User: The target is bifunctional 4-hydroxy-2-oxoglutarate aldolase/2-dehydro-3-deoxy-phosphogluconate aldolase from the Terrabacteria group.

Target sequence: MARFDRMTVYSTMMSDGMLPLFNSPDVALVKGVIAALARGGSHVMEYTNRGDFAFNVFSELIQHTTKTQPDIILGVGSVEDAPTASAYIAQGANFILAPNFNPEVARLCNRRKIAYVPGCGSVSEISNAEELGAEIVKLFPADALGGPDFVKAILGPRPWTRILPTGGVSPDEANLRAWFGAGAACVGMGSKLVRADWLKDGNFVAIEGLVRDSLALIKTIRSEKAK

Starting nanobody, numbered sequentially along its chain: QVQLQESGGGLVQAGGSLRLSCAASGNIRNIRASGWYRQAPGKEREFVAGIFKDGSTTYADSVKGRFTISRDNAKNTVYLQMNSLKPEDTAVYYCAVDVNESGSLSNYRTYWGQGTQVTVSS

Folding the sequences together gives this model.
């Protein structure tokens, strides 16, 4: 069962402003990444459902974080169908993300009070996801769809929509200012945050530092807008 | 560029202590964080301890309470005080620094030392 209700999950995603995402078959490596994210000040992480045995890795991660990083809201991404979503929910996933919008997954998540953040690439997909209770929609692949200009264009007629762009987001100040300036509710960030060279070398201090600096930058950018 | 030189390794009996040093030279003004890592034979490199520019510290669970990271800014040197050493602490210990060279968060660079051997006999 999820440890965090979906209202808390959505609020935490918006509060942090950043959803780190990562996966690996190496359980020890993923535990190290989660610890570094938590020390850096992140409160949410998506584990991506990729590769054989991803479910087994996630099961171990949920049990581990309950004890060692209890404030981290761990969810799963790349979950495209309801049977898969149901299995992860039974393992304690706090939220479900996907590159696509699937109404069957949306209805399951509504029944179970689980946060669903479906991937959308069009106004119609966004509207349909919102009809089925998605409080935040993922824009994916965000840069290929038109980047921050697409977000801005959506939010003009639809100021209630909350968008989490993923794909083309980096910790660079100009990049983050463009996304948040266009009105993004939060951003998804993977390999630009959890870098392959740092993973190869076990440099969790660098991961922690970049997470800390990225969260601080997002906070600064958003506080400037609130004025 | 940053160059790192570790020292202070050696052979010690279980329960003993060692102090590792990591002297940094070169363009050291932009060091964001410094850390110690270790690699035992046949194992992957693992995090041990880190110290940030603001003085905050972080430790791996396996060394908490036994190891202390510290910094002498006048000497540009980071230390790892290792107490109550165990045979499982045997490894090559590496110093690393993370540098934000251009003010852009995408331009973090990590510089590594050559390593110093620590051997803890039972």
């Amino acid at each position: 069962m999820a440890r965090f209700d979906r209202m808390t999950v959505y609020s935490t995603m918006m509060s942090d402003g950043m959803l780190p995402l990562f996966n690996s078959p190496d359980v020890a490596l993923v535990k190290g990444v989660i610890a570094a994210l938590a020390r850096g000040g992140s409160h949410v992480m998506e584990y991506t459902n990729r590769g054989d045995f991803a479910f087994n890795v996630f099961s171990e991660l949920i049990q581990h974080t309950t004890k060692t990083q209890p404030d981290i809201i761990l969810g799963v991404g790349s979950v495209e169908d309801a049977p898969t979503a149901s299995a992860y929910i039974a393992q304690g996933a706090n939220f479900i993300l996907a590159p696509n919008f699937n109404p069957e997954v949306a209805r399951l998540c509504n029944r179970r009070k689980i946060a669903y953040v479906p991937g959308c690439g069009s106004v119609s997909e966004i509207s349909n996801a919102e009809e089925l209770g998605a409080e935040i929609v993922k824009l994916f692949p965000a840069d290929a769809l038109g980047g921050p200009d697409f977000v801005k264009a959506i939010l003009g007629p639809r100021p209630w929509t909350r968008i989490l762009p993923t794909g083309g987001v980096s910790p660079d100040e100009a990049n983050l200012r463009a996304w948040f300036g266009a009105g993004a509710a939060c951003v998804g960030m993977g390999s630009k945050l959890v870098r392959a060279d740092w993973l190869k070398d076990g440099n969790f201090v660098a991961i922690e530092g970049l997470v800390r600096d990225s969260l601080a930058l997002i906070k600064t950018i958003r506080s400037e807008k609130a004025k | 560029q940053v160059q790192l030189q570790e020292s202070g390794g050696g052979l010690v009996q279980a329960g003993g202590s060692l102090r590792l040093s990591c002297a940094a030279s070169g363009n050291i003004r932009n060091i964001r964080a410094s850390g110690w890592y270790r690699q035992a034979p046949g194992k992957e490199r693992e995090f041990v301890a880190g110290i940030f520019k603001d003085g905050s510290t972080t430790y791996a669970d396996s060394v908490k309470g036994r190891f202390t990271i510290s910094r002498d800014n006048a000497k540009n040197t980071v230390y790892l005080q290792m107490n109550s050493l165990k045979p499982e602490d045997t490894a090559v210990y590496y110093c690393a620094v993370d540098v934000n060279e251009s003010g852009s968060l995408s331009n973090y660079r990590t510089y590594w030392g050559q390593g110093t051997q620590v051997t803890v006999s039972s």

Reply: All structures and binding effects discussed here are predicted by computation rather than measured in a laboratory.

User: What does G50L do to the starting nanobody?

Reply: G50L is predicted to weaken binding. G50, in the binder's CDR2 loop, only grazes target V205, and the leucine mutant cannot be placed reliably on the target. There may be too little room for a side chain here. The starting design remains the running best.

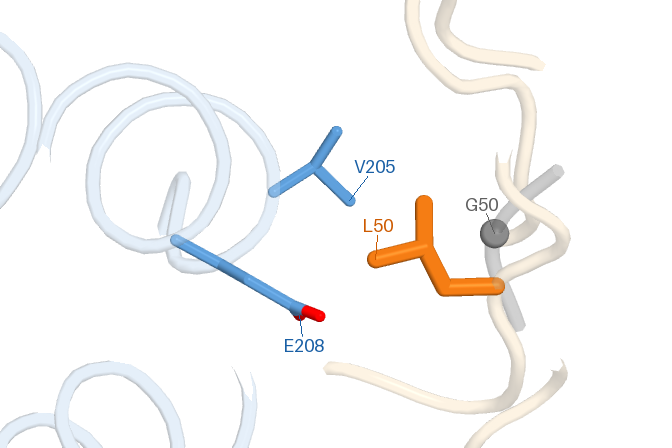
G50L is shown with target V205 and E208, with the old residue in gray, the new side chain in orange and target residues in blue. Only one of the repeated predictions is pictured each time, with dashes for its possible hydrogen bonds; the text follows the consensus of the predictions, so the two can differ.

User: What about A33N+L105T?

Reply: A33N+L105T is predicted to bind far better and becomes the running best. In CDR1, A33 brushes only target V205, whereas N33 also lightly reaches A206 and G209. In CDR3, L105 lies against target P171, L210 and D213, and T105 trades that packing for a hydrogen bond to the P171 backbone. Binder S106 also gains contact with P171. This mutant alone cannot divide the credit between the two changes.

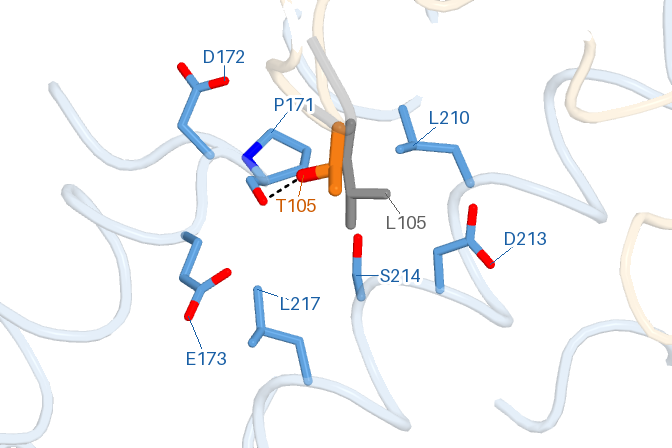
L105T is shown with target residues including P171, D172, L210 and D213.

User: With those two carried forward, how does D98N fare?

Reply: The D98N mutant is predicted to bind worse, so D98 stays. At this CDR3 position, both aspartate and asparagine hydrogen-bond to target N203 and rest against A206. The change removes a negative charge while keeping nearly the same shape, and the contacts do not explain the loss.

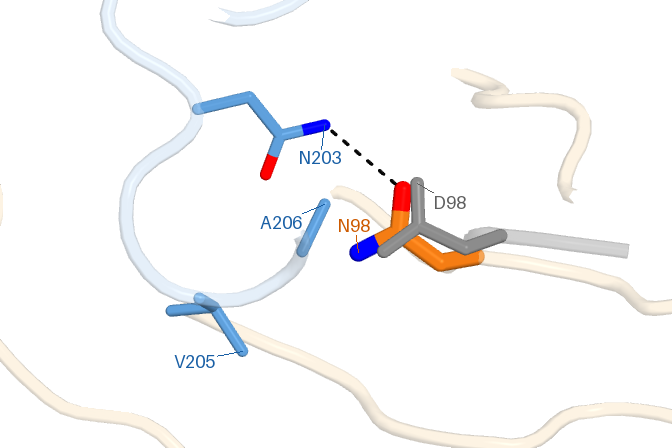
D98N is shown with target N203, V205 and A206.

User: And T105V?

Reply: T105V leaves predicted binding about the same, and the running best keeps threonine. Valine loses the hydrogen bond to the backbone of target P171 but packs against P171 and L210, while binder F47 gains contact with target F204. Valine and threonine share a small, branched shape, which suggests that size matters more here than the hydroxyl.

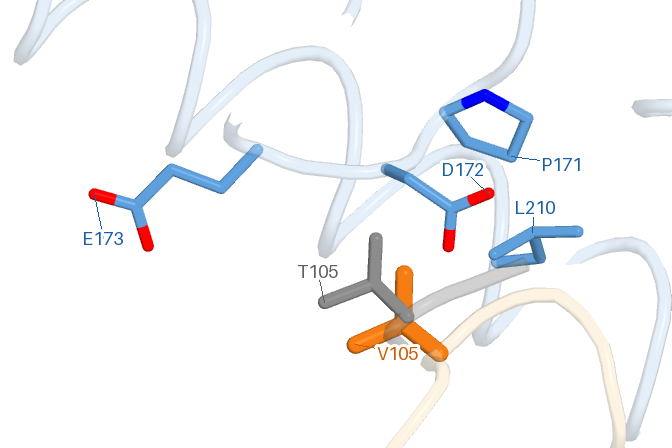
T105V is shown with target P171, D172, E173 and L210.

User: What happens with F52Y?

Reply: F52Y is predicted to weaken binding greatly and is not kept. The ring of F52, in CDR2, lies across target V205, E208, G209 and R212 on one face of a helix. Tyrosine adds only a hydroxyl, yet no dependable bound arrangement emerges. That polar group may be hard to accommodate, though there are no new contacts to check this against.

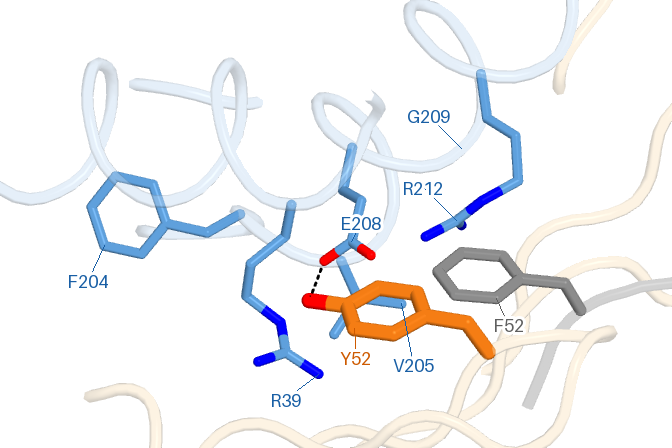
F52Y is shown with target residues including V205, E208, G209 and R212.

User: How about F52I at the same position?

Reply: F52I is also predicted to bind far worse, so F52 stays. The mutant's position on the target is too uncertain to describe. Isoleucine is hydrophobic but shorter and branched, so the helix surface from target V205 to R212 seems to need the flat phenyl ring as well as its nonpolar character.

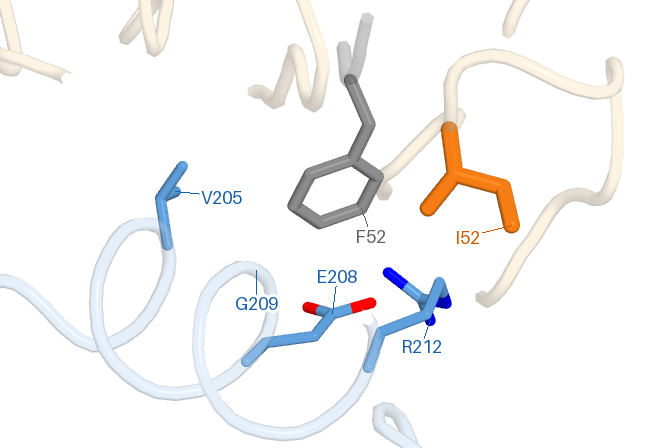
F52I is shown with target V205, E208, G209 and R212.

User: What does G50Y do?

Reply: Predicted binding is much weaker with G50Y, which is dropped. Glycine sits just within reach of target V205, while tyrosine yields no trustworthy model of the complex. Together with G50L, this suggests that bulk at binder position 50 obstructs the close approach of the target helix.

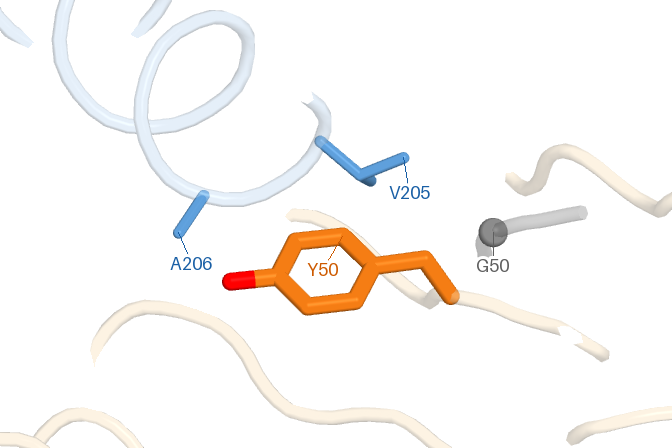
G50Y is shown with target V205 and A206.

User: What is the effect of Y108R?

Reply: Y108R is predicted to strengthen binding and joins A33N+L105T in the running best. In CDR3, Y108 packs against target W198 and L210, hydrogen-bonds to D213, and bonds through its own backbone to R195. Arginine keeps the R195 and W198 contacts, gives up L210 and forms a salt bridge with D213. That charge pairing plausibly explains the gain, with arginine's long side chain still supplying packing. Nearby, binder T105 takes over from S106 in packing against target P171, and binder S104 loses its hydrogen bond to target D172.

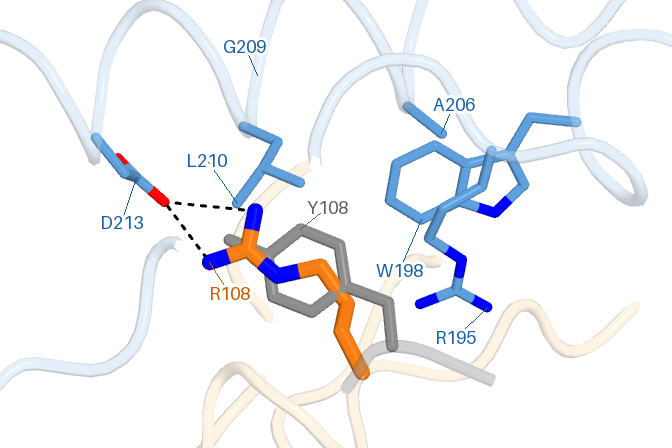
Y108R is shown with target residues including R195, W198, L210 and D213.

User: On that design, what does D98A do?

Reply: D98A makes little difference to predicted binding and is not carried forward. In this running best, D98 rests against target A206 but no longer bonds to N203. Alanine has no consistent target contact, while binder S104 and the T105 backbone gain hydrogen bonds to target D172. Those gains may offset the lost packing.

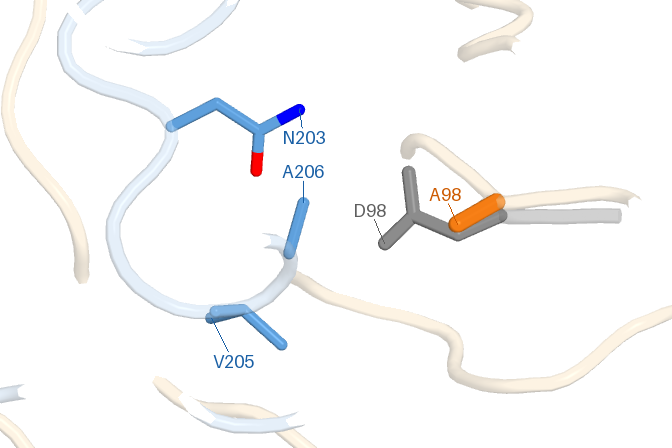
D98A is shown with target N203, V205 and A206.

User: And D54Q?

Reply: D54Q is predicted to bind far worse, so D54 stays. Both residues make only glancing contact with target R212 from CDR2, and binder S104 gains a hydrogen bond to target D172, so the contacts alone do not account for the drop. One possibility is that neutral glutamine loses aspartate's attraction to the positive R212, which can act without tight contact.

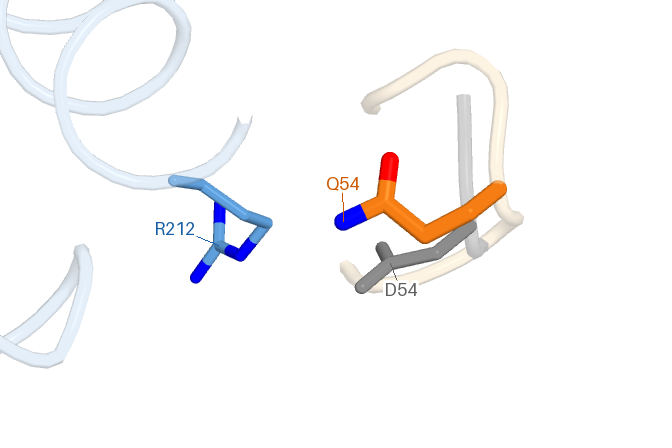
D54Q is shown with target R212.

User: How does S56N+T105K fare?

Reply: S56N+T105K is predicted to weaken binding sharply, and neither change is kept. In CDR2, serine and asparagine both just brush target R212. In CDR3, T105 packs against target P171, whereas lysine finds no stable partner, and binder S106 loses both its side-chain and backbone hydrogen bonds to target D172. The long lysine may unsettle this loop, but its effect cannot be separated from that of S56N.

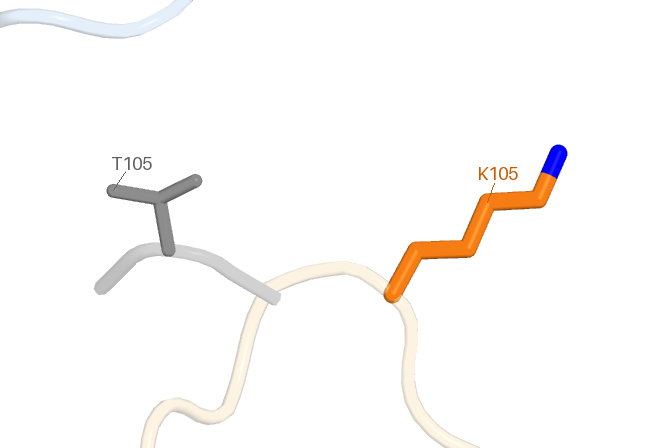
T105K is shown with the old binder laid onto the new pose and no target residue near enough to draw.

User: What about N33S?

Reply: With N33S the nanobody is predicted to bind worse, so N33 stays. Asparagine lightly touches target V205, A206 and G209, and the shorter serine reaches only V205 and A206. Binder S104 gains a hydrogen bond to target D172, apparently without making up the difference. Asparagine's extra reach may help, though such faint contacts are thin evidence.

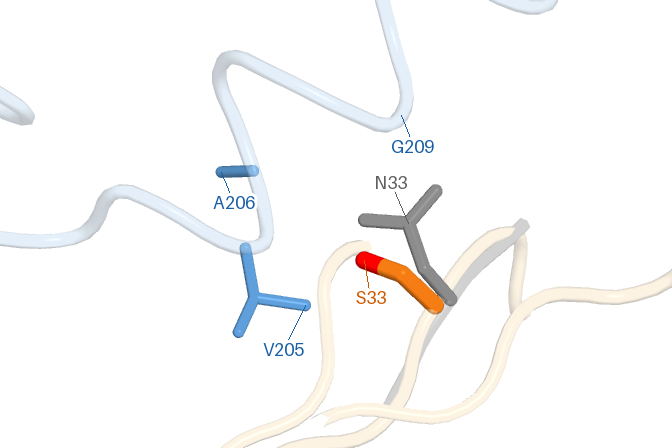
N33S is shown with target V205, A206 and G209.

User: What does F52I do now that the binder carries R108?

Reply: F52I is again predicted to bind far worse and is discarded. This time a complex can be modelled, but the binder shifts. Where phenylalanine covers target V205, E208, G209 and R212, isoleucine meets only R212. In the binder's framework, Y37 loses its hydrogen bond and packing with target N203, and F47 leaves target V205. Binder T105 gains contacts with the target's P171 backbone and D213, and binder R108 with target G209. The ring therefore seems to help seat the framework as well as covering its own patch.

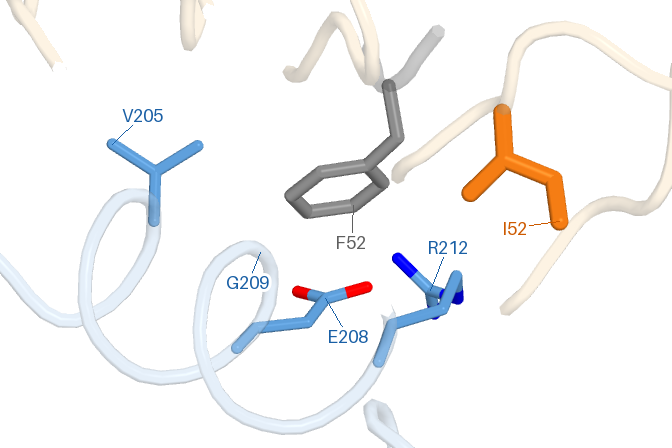
F52I is shown with target V205, E208, G209 and R212.

User: What happens with D98S?

Reply: D98S is predicted to bind better, making the running best A33N+D98S+L105T+Y108R. Aspartate packs against target A206, while serine only skims N203 and A206. The gains lie elsewhere: binder N33 settles against target V205, and binder S104 and the T105 backbone hydrogen-bond to target D172. Removing the charge seems insufficient, given D98N and D98A, and alanine brings the same D172 bonds with no predicted benefit. A side chain that is both small and polar may let the neighboring loops fit best.

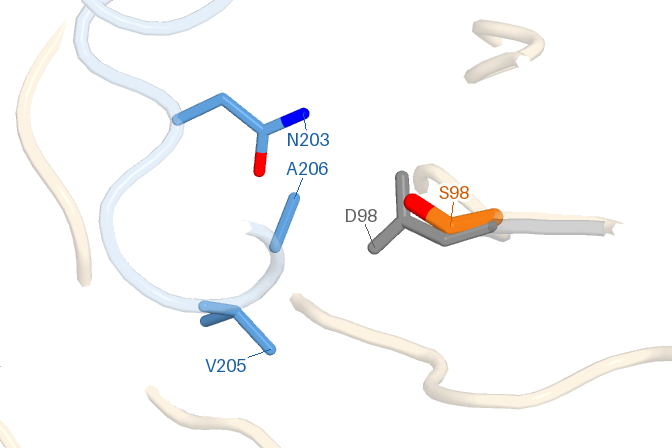
D98S is shown with target N203, V205 and A206.

User: How does S106N+R108L compare with that?

Reply: S106N+R108L is predicted to weaken binding greatly and is not kept. S106 holds target D172 through both side chain and backbone. N106 keeps only the side-chain bond, adding packing against target P171 and a backbone bond to R195. L108 still lies against target W198 and moves its backbone bond from R195 to W198, but the salt bridge with D213 is gone. Binder T105 also loses target P171 and D172, while binder Y37 gains a bond to the backbone of target F204. The lost charge pair and looser hold on D172 are plausible causes, though neither change is isolated.

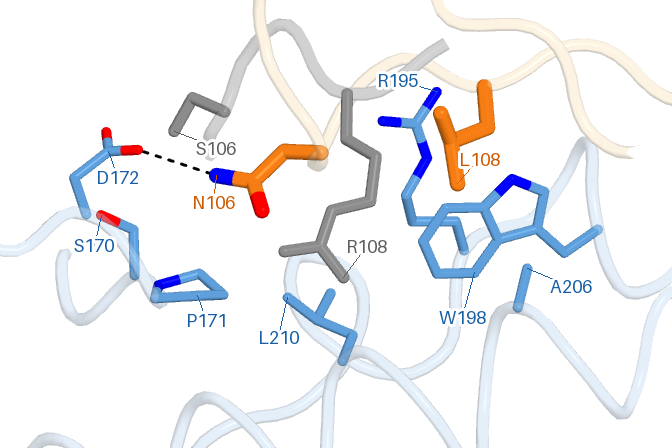
S106N+R108L is shown with target residues including P171, D172, R195 and W198.

User: And F52Y+T58R?

Reply: The F52Y+T58R mutant is predicted to bind far worse, leaving the running best unchanged. Y52 gains a hydrogen bond to target E208 and keeps most of the ring's packing, but loses V205. T58, also in CDR2, hydrogen-bonds to target R39 and E208 and packs against E208. R58 forms a salt bridge with E208, lies against R39 and bonds to its backbone, but brings positive charge close to target R212. Repulsion may contribute, although F52Y alone is already strongly unfavorable in an earlier design, so the share of T58R is unknown.

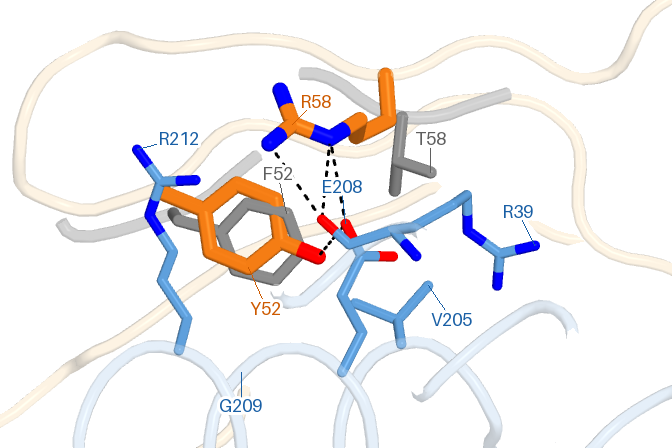
F52Y+T58R is shown with target R39, V205, E208, G209 and R212.

User: What about T105L, which restores the starting residue?

Reply: T105L is predicted to weaken binding, so T105 stays. Threonine packs against target P171 and bonds through its backbone to D172. Leucine spreads across target P171, L210 and D213 but loses that bond. Since valine is tolerated in an earlier design, a compact side chain probably suits the loop better than a longer one with broader contact. This reversal also supports a contribution from L105T in its own right.

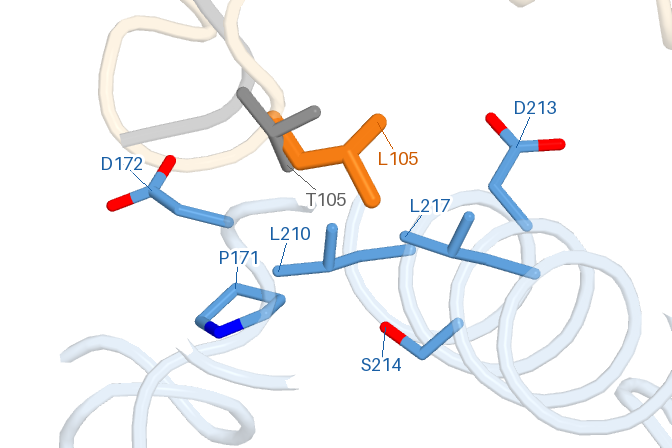
T105L is shown with target residues including P171, D172, L210 and D213.

User: Which design is best overall?

Reply: A33N+D98S+L105T+Y108R is predicted to bind far better than the starting nanobody, and its interface is modelled with confidence.

Its sequence is: QVQLQESGGGLVQAGGSLRLSCAASGNIRNIRNSGWYRQAPGKEREFVAGIFKDGSTTYADSVKGRFTISRDNAKNTVYLQMNSLKPEDTAVYYCAVSVNESGSTSNRRTYWGQGTQVTVSS

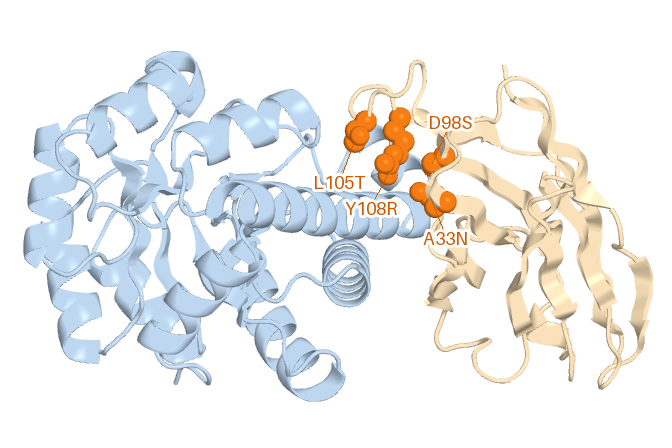
The whole final complex is shown with the target in pale blue, the binder in pale orange and the side chains that differ from the start as orange spheres.

User: What does this target want from a binder?

Reply: The predictions favor phenylalanine at binder position 52, covering the target helix from V205 to R212, with glycine at 50 leaving room. They also favor complementary charges: in the final model, binder D54 pairs with target R212, and binder R32 and R108 with target D213. Binder S56 adds a hydrogen bond to target R212, and binder T58 to target R39 and E208.

In CDR3, they favor serine at 98 and compact threonine or valine at 105, with binder S104 and S106 bonding to target D172. In CDR1, asparagine at 33 suits target V205. Framework residues Y37, F47 and W112, along with CDR3's T110, meet the target around N203 and V205, though no mutant tests them.

The predictions disfavor bulk at binder position 50, tyrosine or isoleucine at 52, glutamine at 54, serine at 33, asparagine at 98 and leucine at 105. Less certainly, the paired changes argue against loosening the hold on target D172 and D213 or placing positive charge beside target R212.